The target is the CRISPR-associated protein Csx16 from Pseudomonadota: MTVWFVSRHEGALAWIRQQPQWRIDRFVAHLDINEIAAGDTVLGTLPVHLAAQVCEKGAAFYFLQIQQPQERRGSEYSADEMAQIGARLQRFDVREISDE

The starting binder is a nanobody, numbered sequentially along its chain: ELQLVESGGGLVQAGGSLTVSCAASGFTFSDYFMGWSRQAPGKERELVAGVDSGSRIMYADTVKGRFTISRDNAKNTLYLQMNSLKPEDTAMYYCARITIVSATFGAFEYWGQGTQVTVSG

Predicted starting complex, target first:
């Protein structure tokens, strides 16, 4: 069972290394869905279709999010700023709704 | 001008149900990933459900199986059906347009005043 962290953002990488509750086995810039197995855990931000595939495979998906003030909408955050703004990982179940 | 107007909040008994809705205007509603966030007193705002252009849904584990998000693109309206409500669901509920920043961060925008949901129990 592998814990993946998916990000290309230096601030996110620095932030996750400061989170003692998480032990990351693999850091990747891009997720190869074929490497994900049932029982794995995937942390980070993915395109929604990949997040749905992670969940379909029986892996856990944790979405990395920030508490963005409206006046800082769209801002890029440094590694130090990520901790100050309350970055968090929250587990989501992501599903494809088929209209047939 | 962009507007998001939430409505349908109220007082409900634990175990009860409530639907909140959000009327959107000022942008092409069908193009955006939309979601509901909530904020309880003394807590950080959290995303509870999201839906993209009608093909993918996400739920926080705390509401999975109890809440249903949906959208009606013809009416520019977002819905959240909340069932099996618990006192811990008490919060101000906000309609949000969700922006994924470079696929590295999830961020959302808050455009409405919110609608209060209070669960007594």
């Amino acid at each position: 069972m592998t814990v993946w962290f998916v990000s290309r953002h230096e601030g996110a990488l620095a932030w996750i290394r400061q989170q003692p509750q998480w032990r990351i086995d693999r850091f990747v810039a891009h997720l190869d869905i074929n490497e994900i197995a049932a029982g794995d855990t995937v942390l980070g931000t993915l395109p929604v279709h990949l997040a749905a595939q992670v969940c379909e495979k029986g892996a856990a998906f944790y979405f990395l999010q920030i508490q963005q003030p409206q006046e800082r909408r769209g801002s890029e955050y440094s590694a130090d700023e990520m901790a100050q703004i309350g970055a968090r990982l929250q587990r989501f179940d992501v599903r494809e709704i088929s209209d047939e | 001008e962009l507007q998001l107007v939430e409505s349908g909040g109220g007082l409900v008994q634990a175990g009860g149900s409530l639907t909140v809705s959000c009327a959107a205007s000022g942008f092409t509603f069908s193009d955006y990933f939309m979601g509901w966030s909530r904020q309880a007193p003394g807590k950080e705002r959290e995303l509870v459900a999201g839906v993209d252009s009608g093909s993918r849904i996400m739920y926080a584990d705390t509401v999975k199986g109890r809440f249903t998000i949906s959208r009606d693109n013809a009416k520019n309206t977002l819905y959240l059906q909340m069932n099996s409500l618990k006192p811990e669901d008490t919060a101000m509920y906000y309609c949000a347009r969700i922006t994924i920043v470079s696929a590295t961060f999830g961020a959302f925008e808050y455009w409405g005043q919110g609608t209060q949901v209070t669960v007594s129990g």

The site spans several strands and their neighbouring helices and loops. The binder's CDR2 pairs with the target backbone from Asp93 to Ile97, with side chains reaching helical Val48 and His49 and a hydrophobic patch of Phe63, Phe92 and Val94. CDR3 pairs with another target strand at Leu64 and Ile66, near His9 and Met82. All structures and binding effects here are computed rather than measured, and may be mistaken.

M58V with A103Y vs. the starting design: predicted weaker. Binder Met58 in CDR2 covers the hydrophobic patch, while Ala103 in CDR3 only grazes target Thr45. The variant cannot be placed reliably, so lost reach at 58 and excess bulk at 103 are only guesses at the cause.

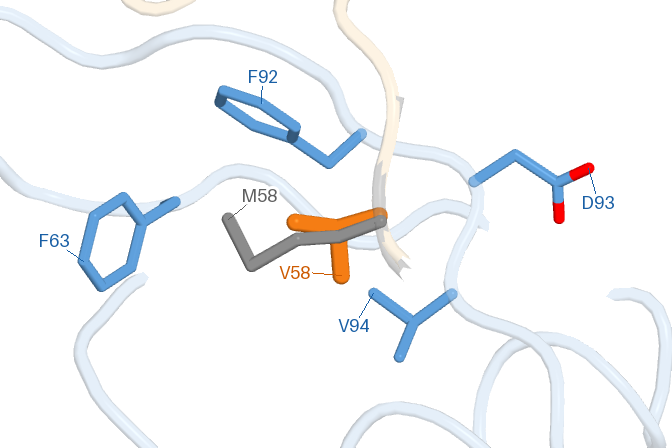
M58V laid onto the earlier pose near target Phe63, Phe92 and Val94, with the old side chain gray, the new one orange and the target blue. These views use one predicted model apiece and draw its polar contacts as dashes; some don't hold up in repeat predictions, and the text doesn't count them.

So, the R56Y, I57V variant versus the starting design: the variant is predicted to bind far tighter, and becomes the running best. In CDR2, Tyr56 gives up arginine's salt bridge to target Glu96 but still lies against Val48, His49 and Glu96, and adds Ala52. Binder Val57 keeps the backbone hydrogen bond to target Arg95, and binder Asp52 now meets Val48. A ring probably suits this helical surface, though the two substitutions share the credit.

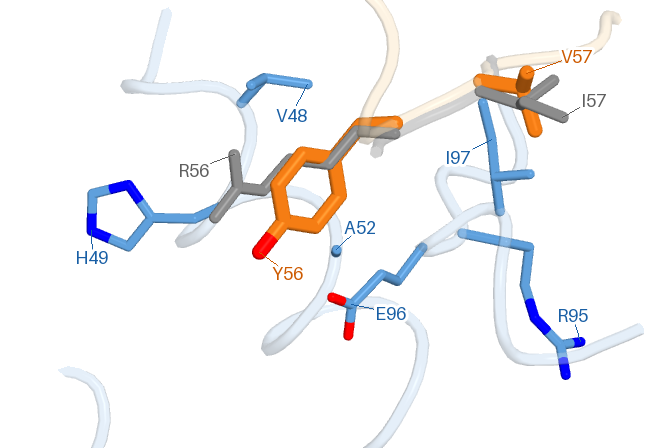
R56Y and I57V with target Val48, His49, Ala52 and Arg95 to Ile97.

The short version for S55G with Y56R: likely much worse binding. Binder Ser55 pairs its backbone with target Ile97, next to Tyr56 on the helix, and no dependable pose emerges once both are replaced. Losing the ring is a plausible cause, and glycine may also loosen CDR2.

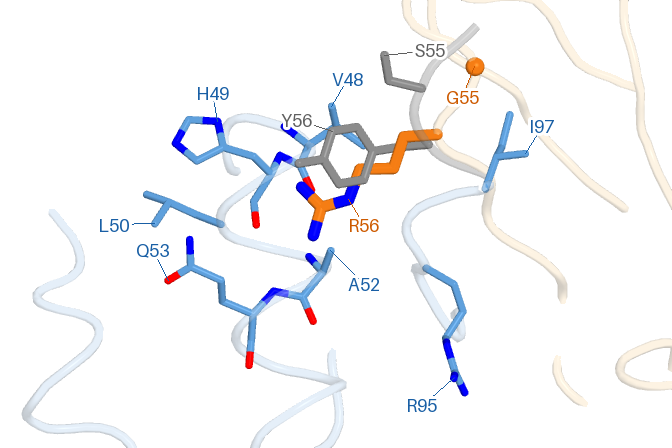
S55G and Y56R laid onto the earlier pose near target Val48, His49, Ala52 and Ile97.

The M58L, Y59W variant should bind the target far less tightly than the running best. Binder Leu58 retains target Phe92 and Val94 but misses Phe63, while Trp59 preserves the backbone bond to target Asp93. Binder Phe33 and Asp52 both lose target Val48, suggesting a disturbance that spreads beyond the substituted pair.

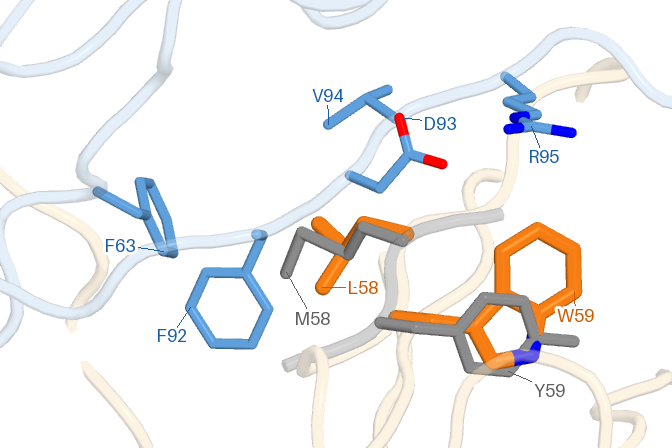
M58L and Y59W with target Phe63 and Phe92 to Arg95.

Y56R with F105L vs. the running best: predicted much weaker. Binder Phe105 in CDR3 nestles among target His9, Leu64, Ile66, Tyr77 and Met82, so this variant removes a contacting ring from each of two loops. Its placement is too uncertain to say what the replacements do.

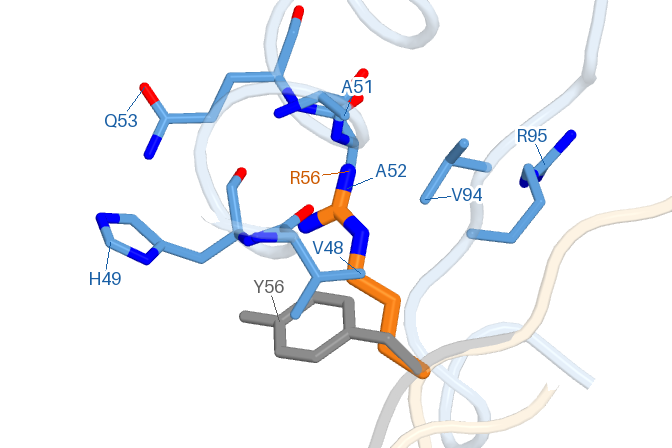
Y56R laid onto the earlier pose near target Val48, His49 and Ala52.

So, the S55G, F108K variant versus the running best: the variant is expected to bind more weakly. Binder Gly55 keeps the backbone bond to target Ile97. In CDR3, Phe108 rests on target Phe63 and Gln65, whereas lysine only brushes Ile66 and Gln68. The pose shifts, and binder Thr104 and Gly106 lose their hydrogen bonds to the target, which may explain the drop.

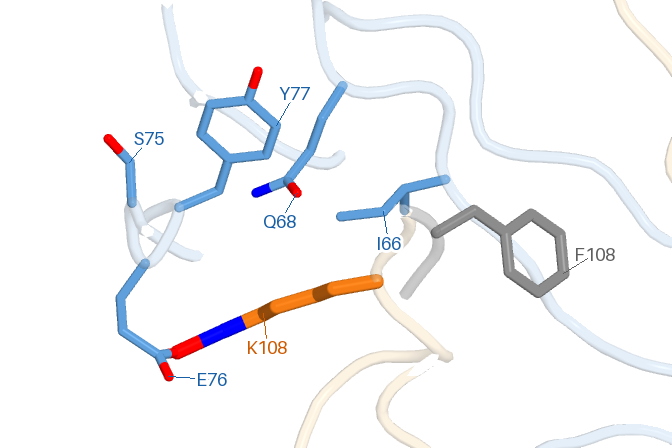
F108K near target Ile66, Gln68 and Glu76, with the old binder laid onto the new pose.

The short version for Y56W with Y59V: likely worse binding. Binder Trp56 keeps tyrosine's partners and adds target Arg95, and Val59 still pairs with target Asp93. The contacts do not explain the loss.

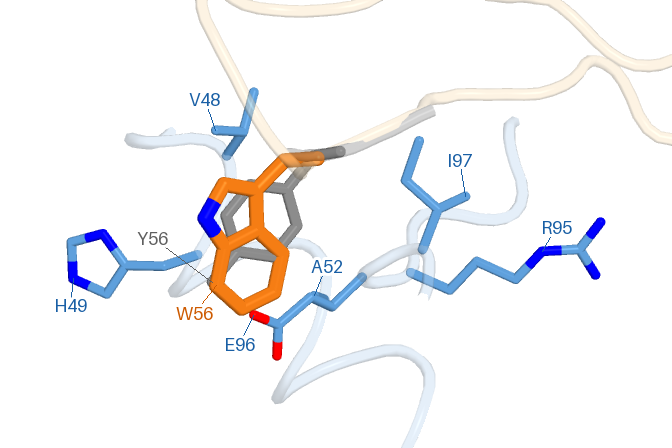
Y56W with target Val48, His49, Ala52, Arg95 and Glu96.

The M58L, T104G, F108N variant should bind the target more tightly than the running best, and all three substitutions carry forward. Yet the contacts thin out. Binder Leu58 loses target Phe63; Gly104 gives up threonine's contact with target His9 and its bond to Thr45; and Asn108 only skims target Gln67. Glycine's flexibility or a smaller polar residue at 108 might let CDR3 settle more comfortably, but that is conjecture.

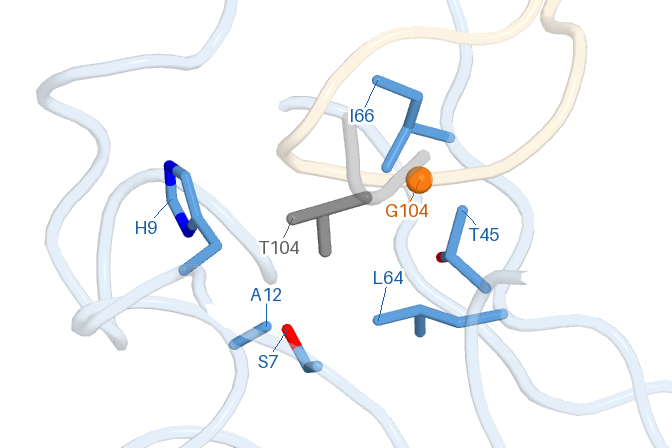
T104G with target His9, Thr45 and Leu64.

V51I, Y56L and V57S together vs. the running best: predicted much weaker. In CDR2, Ile51 makes fuller contact with target Ile97, and binder Ser55 gains a hydrogen bond to target Glu96. However, Leu56 misses target Ala52, and Ser57 no longer leans on target Arg95, though their backbone bond survives. The lost packing seems to outweigh the gains.

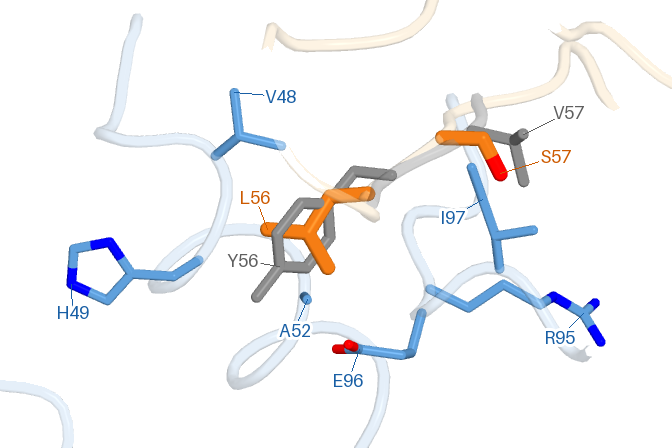
Y56L and V57S with target Val48, His49, Ala52 and Arg95 to Ile97.

So, the V51S, Y56L, L58I variant versus the running best: the variant is modelled as binding far more weakly. Binder Ser51 loses a marginal contact with target Ile97, and Ile58 keeps leucine's partners. Leu56 again falls short of target Ala52, making it the common suspect, although it is not tested alone.

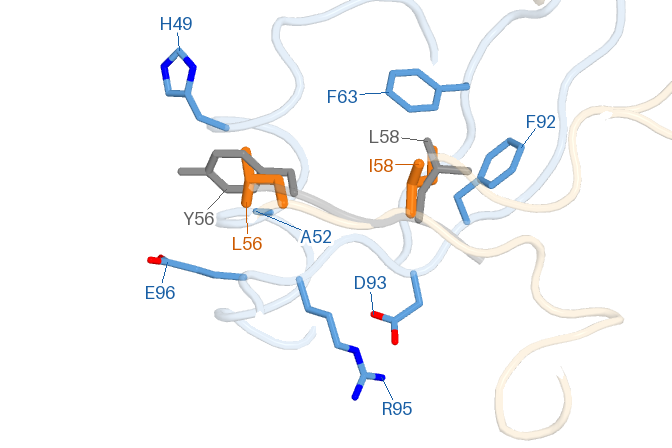
Y56L and L58I with target His49, Ala52, Phe63 and Phe92.

The short version for Y56R with F105L, now on the Gly104 background: likely worse binding. Binder Arg56 regains the salt bridge to target Glu96 but loses Ala52. Phe105 here engages only target Leu64, while leucine also reaches His9, Ile66 and Met82. Those additions apparently fail to make up for the missing rings.

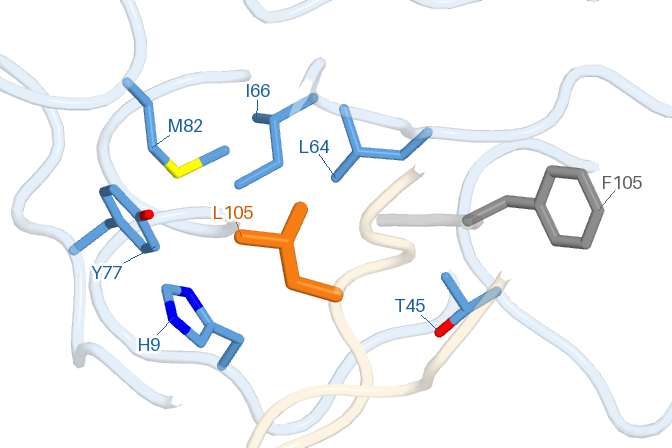
F105L near target His9, Leu64, Ile66 and Met82, with the old binder laid onto the new pose.

The A103S, A107N variant should bind the target about as well as the running best, which stays in place. In CDR3, Ser103 trades contact with target His9 for a faint touch on Ser7 and Arg8. Binder Asn107 stays against target Ile66 and Gln68 and adds a hydrogen bond to the latter's backbone. The effects may cancel, or both may be small.

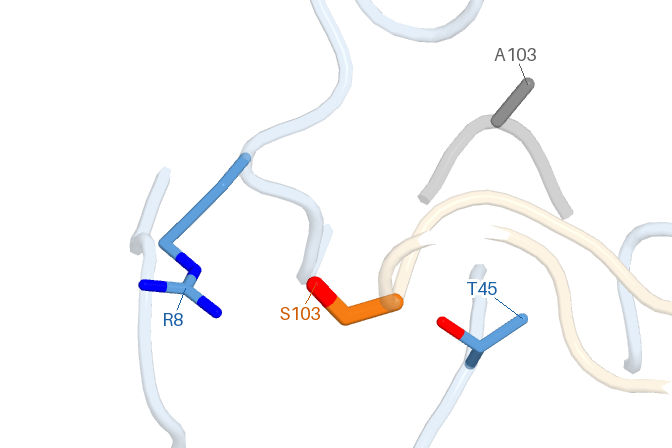
A103S near target Arg8 and Thr45, with the old binder laid onto the new pose.

Y56T with A103L vs. the running best: predicted weaker. Binder Leu103 meets target His9 just as alanine does. Thr56 touches target Val48 and hydrogen-bonds to Glu96, but leaves His49 and Ala52 uncovered. A polar bond again looks like poor compensation for a ring across the helix.

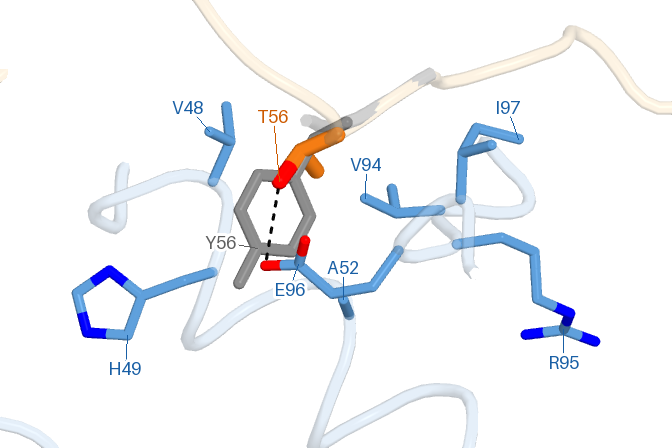
Y56T with target Val48, His49, Ala52 and Glu96.

So, the L58M, F105P variant versus the running best: the variant is predicted to bind tighter, and takes its place. The restored Met58 reaches target Phe63 again. Binder Pro105 fits against target His9, Leu64, Gln65, Ile66 and Met82, where phenylalanine holds only Leu64, and binder Asp52 regains Val48. Proline may also stiffen CDR3 in a useful shape, though either substitution could drive the gain.

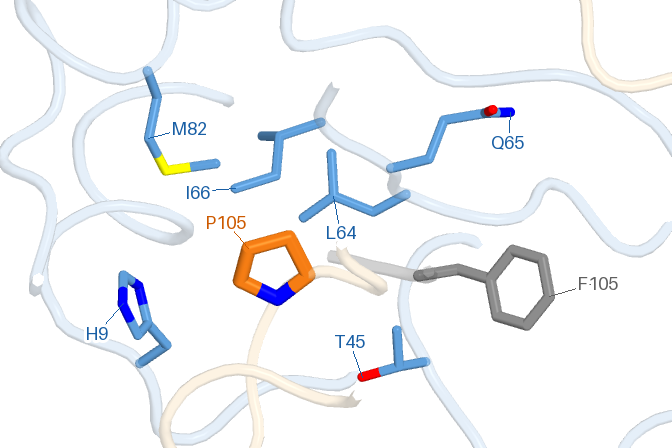
F105P near target His9, Leu64 to Ile66 and Met82, with the old binder laid onto the new pose.

The short version for P105F with G106I: likely worse binding. Binder Phe105 picks up target Thr45 but loses Gln65, Ile66 and Met82. Binder Gly106 pairs with the backbone of target Leu64 and Ile66, whereas isoleucine touches Phe63 and keeps only the Ile66 bond. A branched side chain probably hinders the close approach that pairing requires.

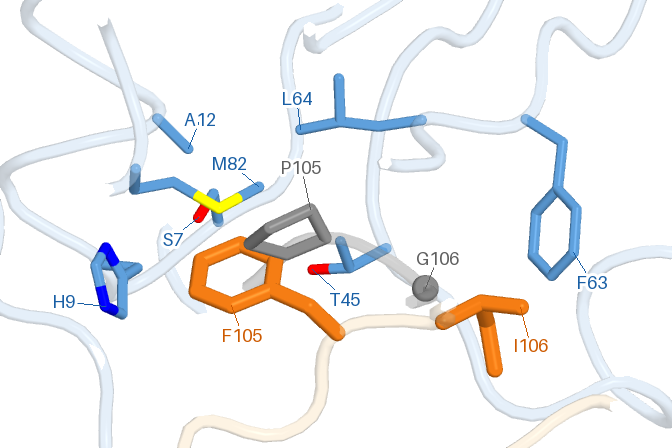
P105F and G106I with target His9, Thr45, Phe63, Leu64 and Met82.

The M58K, G106N, N108S variant should bind the target far less tightly than the running best. In that design, binder Asn108 hydrogen-bonds to target Gln65 and Gln67 and extends Gly106's backbone pairing through Ile66 and Gln68. The variant has no trustworthy pose. Disrupting this network could be responsible, as could placing lysine's charge on the hydrophobic patch.

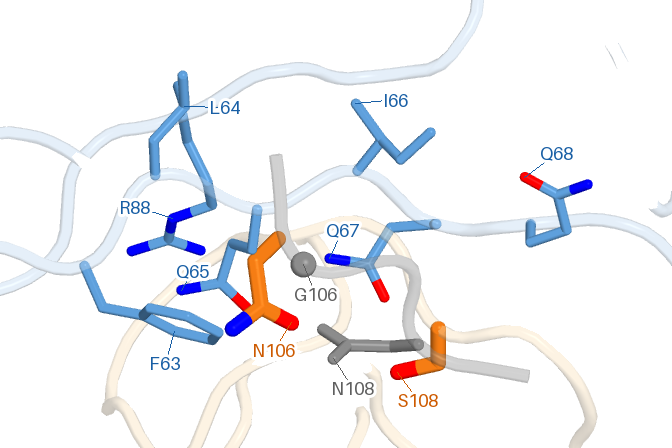
G106N and N108S laid onto the earlier pose along target Phe63 to Gln68.

G104T with P105L vs. the running best: predicted weaker. Binder Thr104 keeps the backbone bond that glycine now makes to target Thr45, and adds contact with Ser7. Leu105 exchanges target His9 and Gln65 for Tyr77. The contacts give no clear answer, but the glycine-proline pair may favor a turn that the replacements adopt less easily.

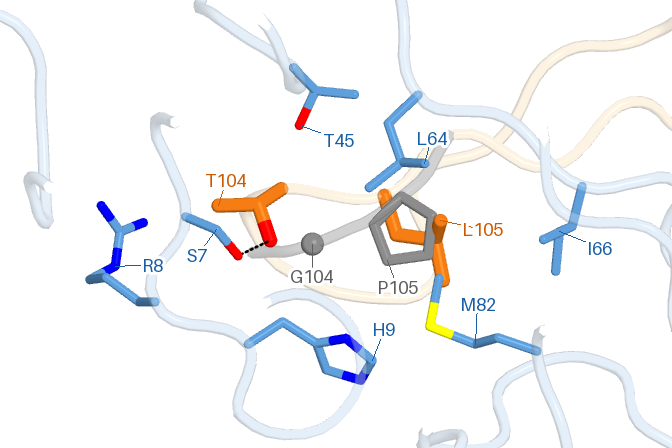
G104T and P105L with target Ser7, His9, Thr45, Leu64, Ile66 and Met82.

The best design overall is the L58M, F105P variant, predicted to bind far more tightly than the start, with a confidently modelled interface. Its net substitutions are R56Y, I57V, T104G, F105P and F108N.

Its sequence is: ELQLVESGGGLVQAGGSLTVSCAASGFTFSDYFMGWSRQAPGKERELVAGVDSGSYVMYADTVKGRFTISRDNAKNTLYLQMNSLKPEDTAMYYCARITIVSAGPGANEYWGQGTQVTVSG

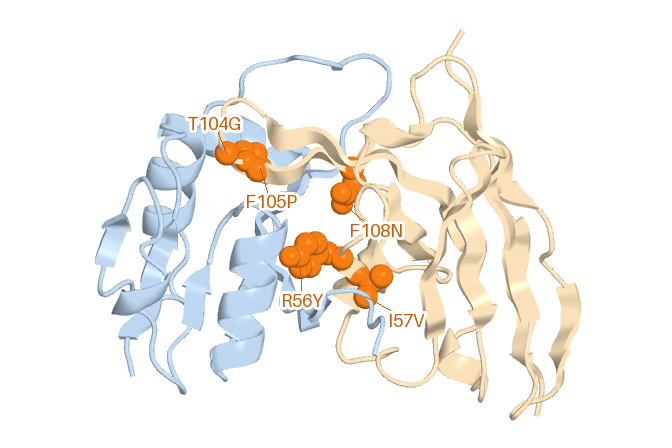
The final complex, target pale blue and binder pale orange, with side chains that differ from the start as orange spheres.

Against Csx16, the predictions favor a binder that pairs its backbone with two target strands and covers the nonpolar surface beside each. In CDR2, positions 55, 57 and 59 supply the pairing, and Tyr56 lies across target Val48, His49 and Ala52. Every variant replacing that tyrosine, whether with arginine, leucine, threonine or tryptophan, fares worse, though always alongside other substitutions. Binder position 58 suits a hydrophobic side chain: methionine reaches target Phe63 as well as Phe92 and Val94, although leucine also appears in an improved variant. Val57 and Tyr59 are the best-supported neighbours.

In CDR3, the predictions favor Gly104 and compact Pro105 against the target surface around His9, Thr45 and Met82, followed by Gly106 for close backbone pairing and Asn108 for hydrogen bonds to target Gln65 and Gln67. Binder positions 103 and 107 appear to tolerate small polar residues. The combined variants argue against bulk at 106, lysine at 58 or 108, glycine at 55, and trading the ring at 56 for a salt bridge.